# Side-chain swaps in a minibinder against a trafficking protein

The target is trafficking protein particle complex subunit 2-like protein from Parabasalia.

Target sequence: MFAVIGSNNLLFSLEMPSIDPSAADKMYQYQFMLYSSLDALDFSDPTAFHECIDTVDSNNISAYVTAGKTVFLLVHPRKKSDSIKKFFKHVHKAYTELLMNPFYQVGSIIENEKFKNTVLECSNLITG

Starting minibinder sequence: SMEKMIKILRRAFKNVDGRAVPMLDIVEKSGSRSLFKRLLYYLKRKASEYPPEIVEIVNEFIKEVNN

Predicted complex (target, then binder):
């Protein structure tokens, strides 16, 4: 599962069955664990990429904190750190392109299909 | 009932821990008693961050779900 959380709001979530086929049955459990994992983040820390902030079952939770304090979260079965970082960087680029849209209000629900499709395409970068 | 306990917790945590409200919404949507138990123990682990009267509510609801 990939999620975008801003100011305690779930802005975007996408299940990734190619990474974890059982994720559909555990959607609410994963959403809950993603929120609880935010306690591990220190927002005064300038580090964007966090390889593992928490675990759920046999999966790691990785995080990417943007300059605007929006948090990208990924649940994955211990995939390679470099591939997770590449995934987050490409998704971050798509997110900044979304922010350039003057009709998109920062912190609102992300319903943009181009962003969703980019996240799905970028999921192919995740190896391990 | 779990639904009543969720309403009470939502009101209690609204201005105490803003993150707790979306987590309560997830539990309510799930209808899962086991996920509700997990939420209560998550809040109990953070008890040092909360006023004593809020911690008392959490402890009471932990007793209720374990009966």

All structures and binding outcomes described here are computed rather than measured in the laboratory.

## S to N at position 30, L to F at position 39

Predicted affinity falls sharply. In the starting design, the first baseline, binder S30 touches target Y28 and binder L39 touches target F32. The larger replacements may crowd these rings, but the variant has no reliable modelled placement to confirm this.

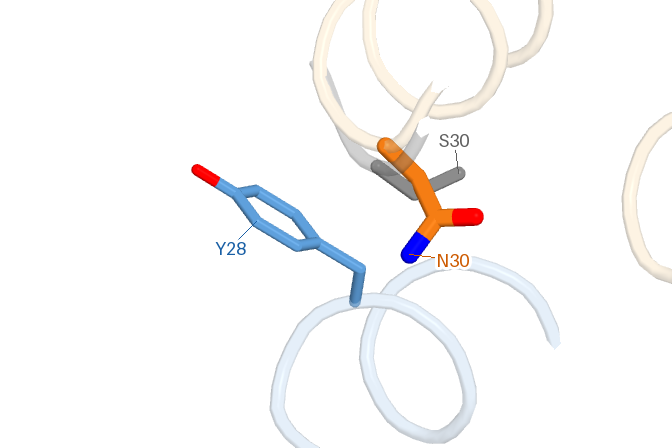
S to N at position 30 beside target Y28, with the old side chain gray, the new orange and the target residue blue. Dashes in these pictures mark polar contacts in a single prediction; the discussion ignores those that don't recur across predictions.

## R to Q at position 19, M to Q at position 23, L to A at position 35

This variant ranks far lower and cannot be placed with confidence. The swaps remove the charge that pairs with target D39 and replace hydrophobic side chains around target F32 with polar or smaller ones. Any of these losses could matter.

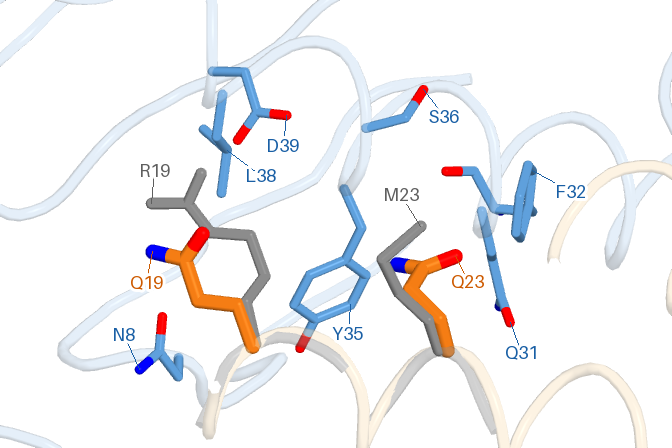
R to Q at position 19 and M to Q at position 23, overlaid on the baseline near target F32, Y35 and D39.

## P to G at position 22, I to E at position 26, L to I at position 35

The calculation strongly disfavors this combination and leaves its placement uncertain. Binder I26 normally nestles among target Y28, Q31, F32 and Y35, where burying a charge is probably costly. Glycine may also loosen the binder's second helix.

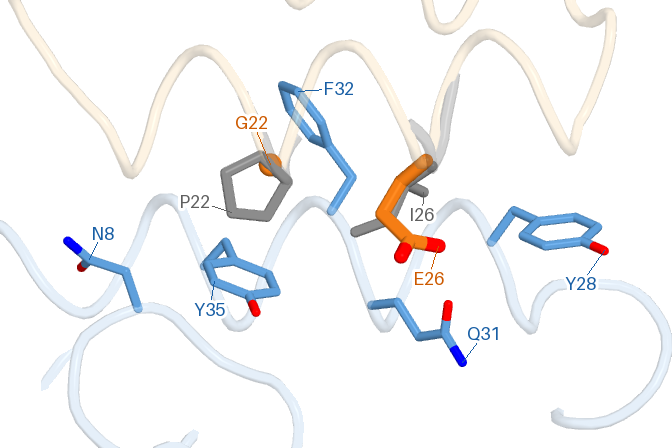
I to E at position 26 and P to G at position 22, overlaid on the baseline near target Y28, F32 and Y35.

## R to Q at position 19, I to T at position 26, L to V at position 39

Predicted binding is greatly reduced, and no dependable complex emerges. Glutamine cannot reproduce the salt bridge to target D39, while threonine and valine offer target F32 less hydrophobic surface. Their individual effects remain unresolved.

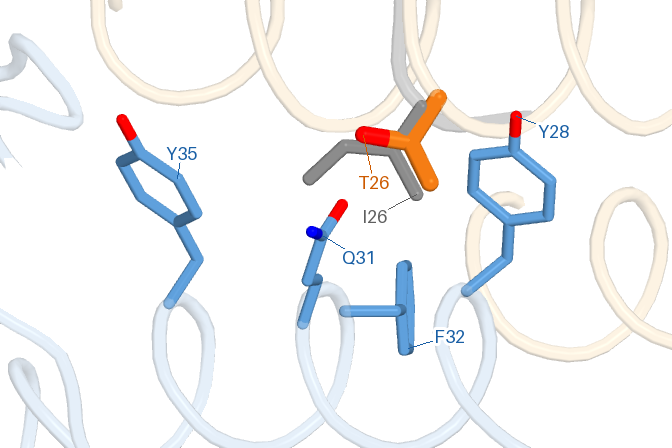
I to T at position 26, overlaid on the baseline among target Y28, Q31, F32 and Y35.

## S to D at position 32, E to K at position 60

Predicted affinity rises, and both swaps enter the baseline. Neither original residue contacts the target steadily. Binder D32, in a loop, now grazes target Q29, while binder K60 makes no lasting contact. Binder K46 loses its packing against target D39 but keeps the salt bridge. These contacts do not explain the gain.

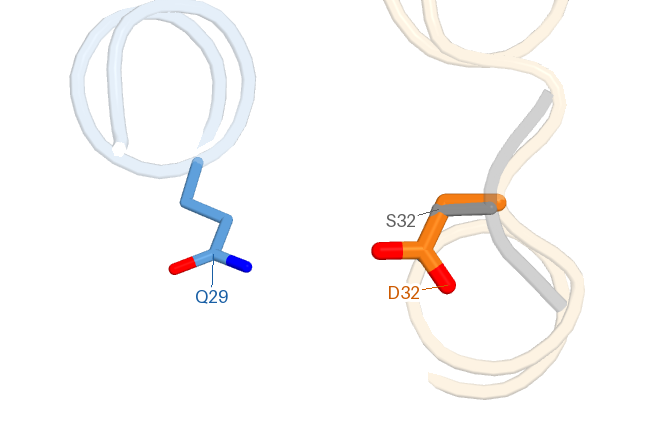
S to D at position 32 near target Q29.

## I to V at position 26, S to E at position 30, L to F at position 39

The variant ranks far below the new baseline. All the replaced residues lie against target Y28 or F32, so changes in size and charge may spoil that fit, though the new arrangement is too uncertain to interpret.

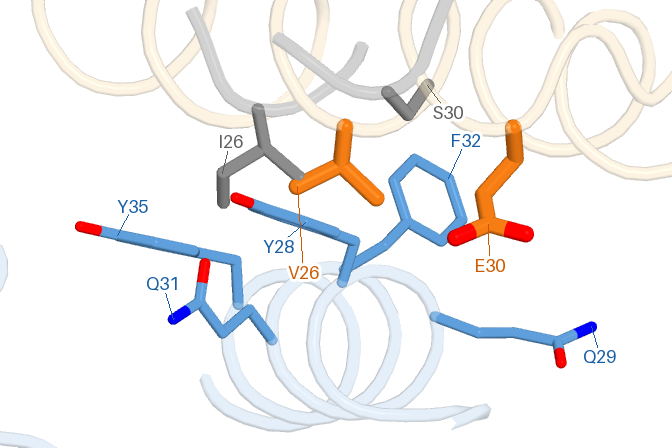
I to V at position 26 and S to E at position 30 near target Y28, F32 and Y35.

## K to Y at position 29, S to M at position 30, L to R at position 39

Predicted affinity drops steeply, with no convincing binding mode. In the baseline, binder K29 and S30 meet target Y28, and binder L39 meets target F32. Arginine may be difficult to bury there, but its effect is not isolated.

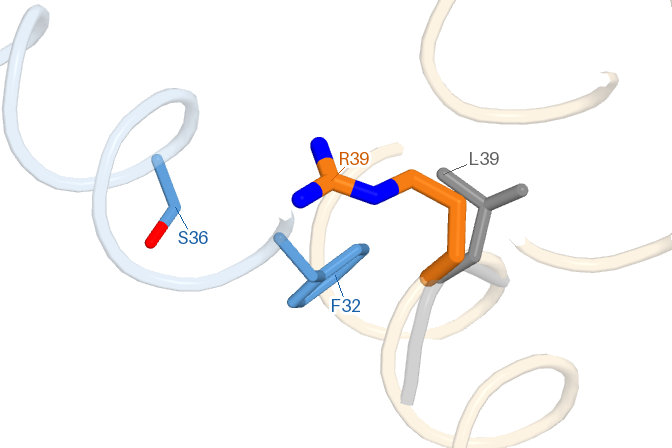
L to R at position 39, overlaid on the baseline near target F32 and S36.

## R to W at position 19, K to F at position 29

This pair is disfavored by the calculation. Binder W19 retains contact with target Y35 and L38 and reaches I5 and N8, but forfeits the salt bridge to D39. Binder F29 touches target Y28 as lysine does. The added packing apparently fails to replace what the charged residues supply.

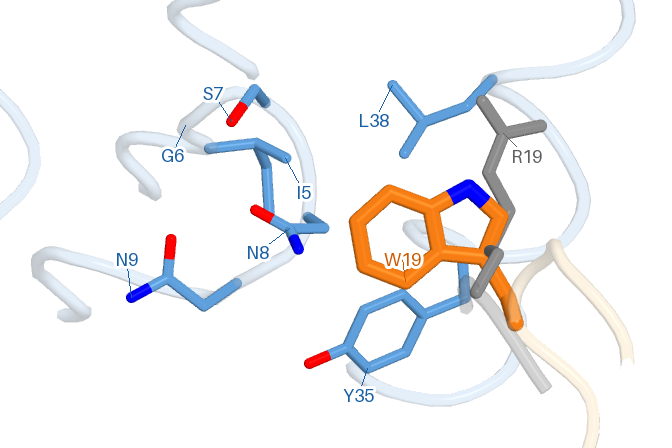
R to W at position 19 near target I5, N8, Y35 and L38.

## L to I at position 39

Predicted binding is essentially unchanged, and the baseline keeps leucine. Both isomers rest against target F32, suggesting that this contact tolerates different branching.

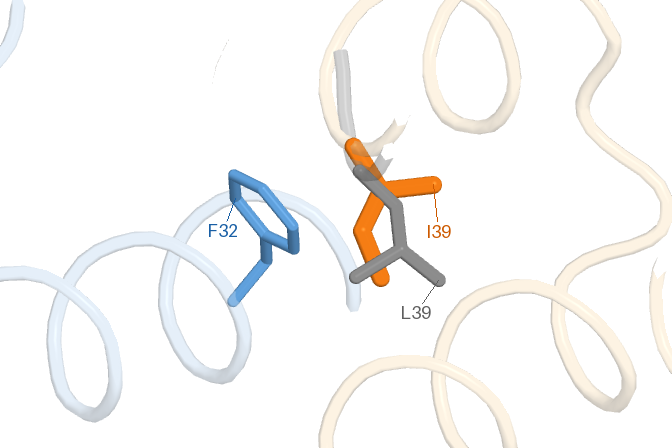
L to I at position 39 beside target F32.

## G to H at position 18, R to V at position 19, Y to D at position 42

A large fall in predicted affinity follows, without a trustworthy placement. Binder G18 originally only brushes target N8, whereas binder R19 and Y42 both engage target D39. Removing those partners and introducing a nearby acid could turn attraction into repulsion.

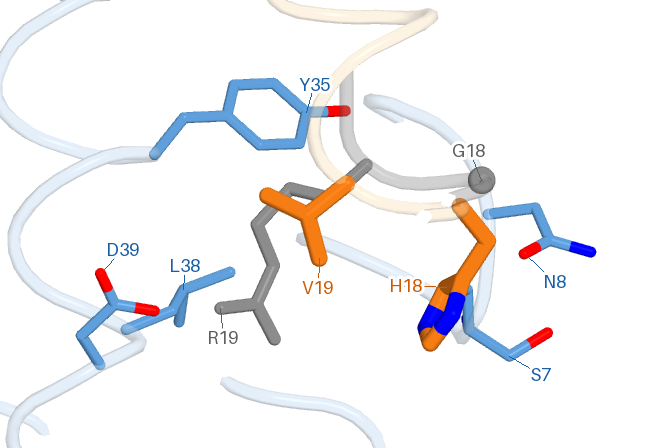
R to V at position 19 and G to H at position 18 near target N8, L38 and D39.

## R to K at position 19, I to V at position 26, Y to L at position 42

These swaps rank much lower and leave the complex unresolved. Lysine keeps the charge but lacks arginine's forked head, valine shortens a central side chain, and leucine cannot hydrogen-bond to target D39. Several modest losses may accumulate.

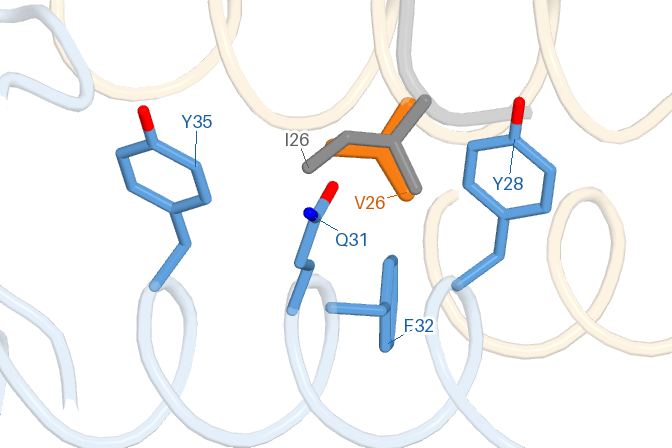
I to V at position 26 among target Y28, Q31, F32 and Y35.

## Y to F at position 42, K to H at position 46

Predicted binding is sharply reduced. Binder F42 still lies against target S36 and D39 but lacks tyrosine's hydrogen bond, and binder H46 replaces a salt bridge to D39 with a hydrogen bond. Binder R19 also loses its packing against target Y35 and L38. Weaker polar pairing around D39 is a plausible cause.

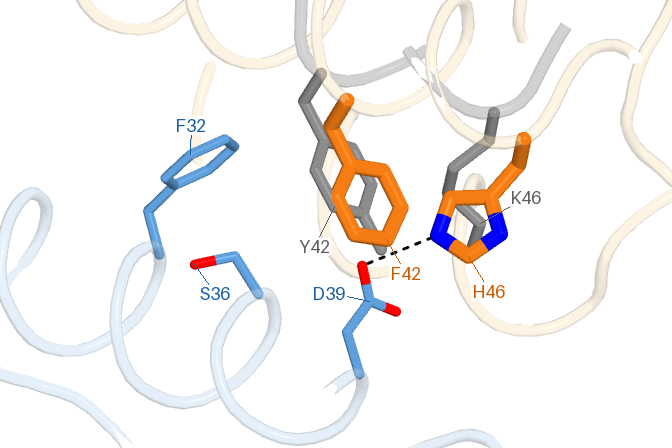
Y to F at position 42 and K to H at position 46 near target S36 and D39.

## R to K at position 19, L to I at position 35, Y to F at position 42

The calculation heavily disfavors these conservative swaps and finds no reliable complex. They alter the partners of target D39 and reshape the leucine that meets target Y28 and F32, suggesting that geometry matters alongside chemical class.

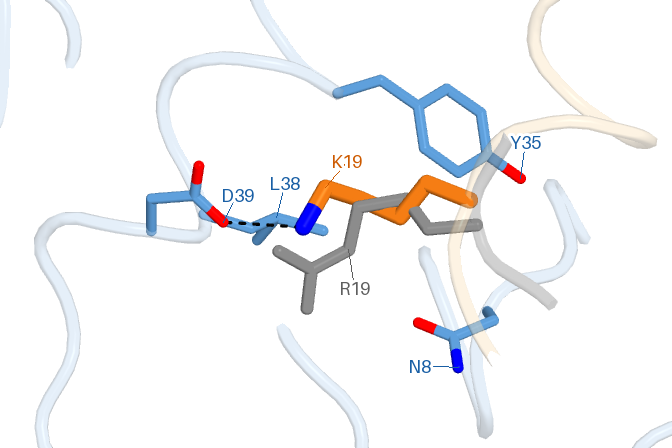
R to K at position 19 near target Y35, L38 and D39.

## G to Q at position 18, I to S at position 26

Predicted affinity falls markedly. Binder Q18, like glycine, only skims target N8. Binder S26 keeps contact with target F32 but loses Y28, Q31 and Y35, and binder L35 also parts from Y28. Packing lost without a compensating interaction probably contributes.

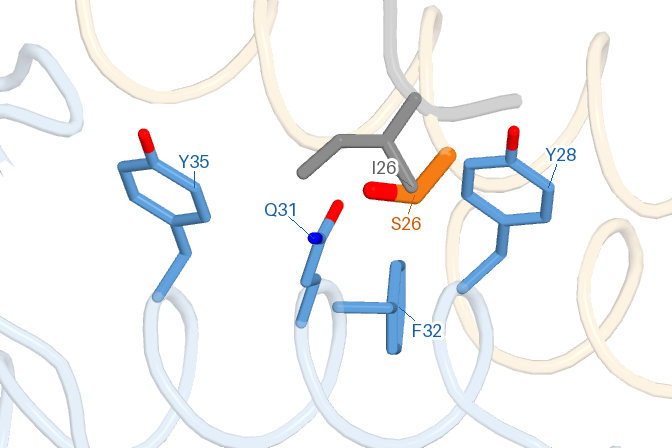
I to S at position 26 among target Y28, Q31, F32 and Y35.

## D to S at position 17

This variant ranks higher and becomes the baseline. Neither residue at this loop position holds a target contact. However, the binder G18 backbone gains a hydrogen bond to target N8, and binder V27 settles against target F32, so the benefit may be indirect.

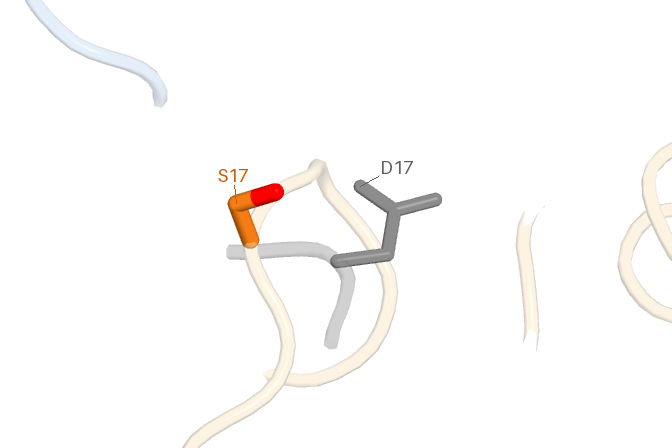
D to S at position 17, with no target residue near enough to show.

## I to N at position 26

Predicted affinity stays about level, so isoleucine is retained. Binder N26 gives up target Q31, F32 and Y35 but still touches Y28 and hydrogen-bonds to its backbone. The contacts just gained by binder G18 and V27 disappear. The new bond may offset these losses, which could distinguish asparagine from serine here.

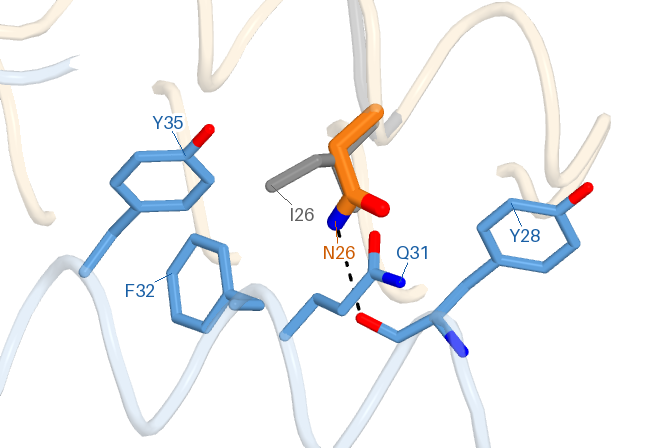
I to N at position 26 among target Y28, Q31, F32 and Y35.

## R to K at position 10, P to A at position 22, L to A at position 39

Predicted binding is improved, and all three swaps are carried forward. Binder A22 and A39 preserve the contacts with target Y35 and F32, respectively, while position 10 remains outside the interface. Binder R38 picks up target M33, although the hydrogen bond to target N8 and the contact between binder R19 and target Y35 are lost. Small, helix-friendly alanines may help the helices settle, but no single swap can be credited.

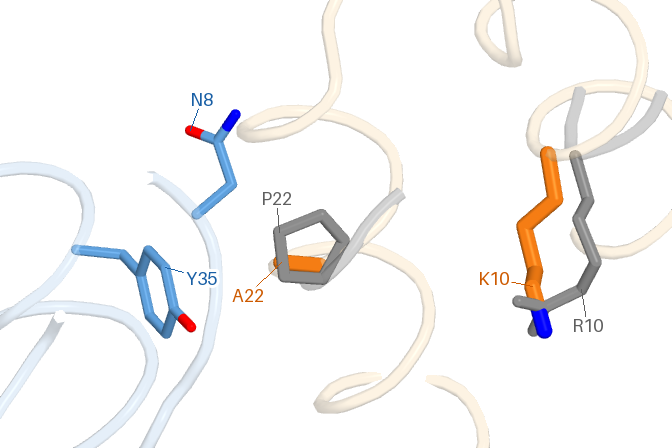
P to A at position 22 and R to K at position 10, with target N8 and Y35.

## R to K at position 38, P to K at position 52

The variant ranks about equal to the baseline and is not adopted. Binder K38 keeps arginine's contact with target F32 but loses M33, suggesting that the latter is dispensable. Neither residue at position 52 engages the target steadily.

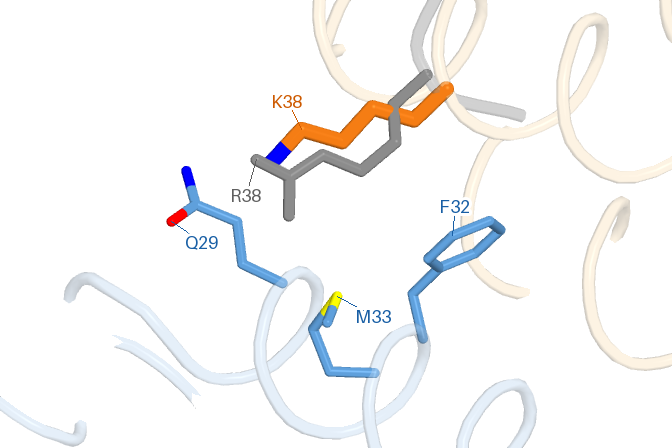
R to K at position 38 near target Q29, F32 and M33.

## The final design and what the target wants

The best design ranks far above the start. It combines R to K at position 10, D to S at position 17, P to A at position 22, S to D at position 32, L to A at position 39 and E to K at position 60.

Final sequence: SMEKMIKILKRAFKNVSGRAVAMLDIVEKSGDRSLFKRALYYLKRKASEYPPEIVEIVNKFIKEVNN

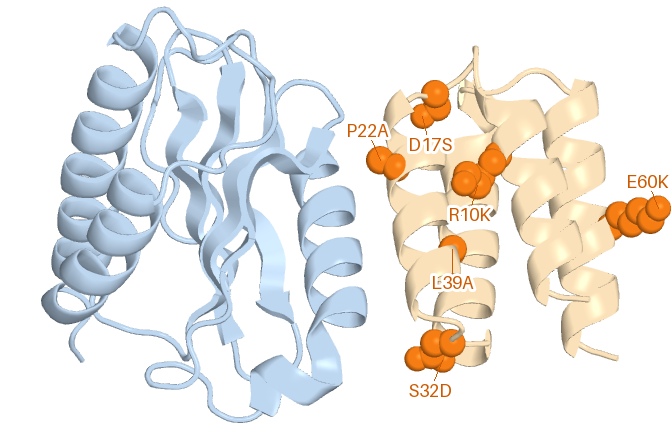
The final complex, with the target pale blue, the binder pale orange and side chains that differ from the start as orange spheres.

The predictions favor a largely hydrophobic face against target Y28, F32 and Y35. Binder M23, I26, V27 and L35 supply it, bordered by K29, S30 and R38, and alanine suffices at positions 22 and 39. Position 26 also tolerates an asparagine that bonds to the target backbone.

Around target D39, they favor salt bridges from binder R19 and K46 and a hydrogen bond from Y42. Every variant altering this group ranks lower, although each contains several swaps. With the same caveat, the predictions argue against enlarging binder S30, placing phenylalanine or arginine at position 39, or using valine, threonine, serine or glutamate at position 26. The favored changes leave the central side chains intact, and they include loop swaps with little direct target contact.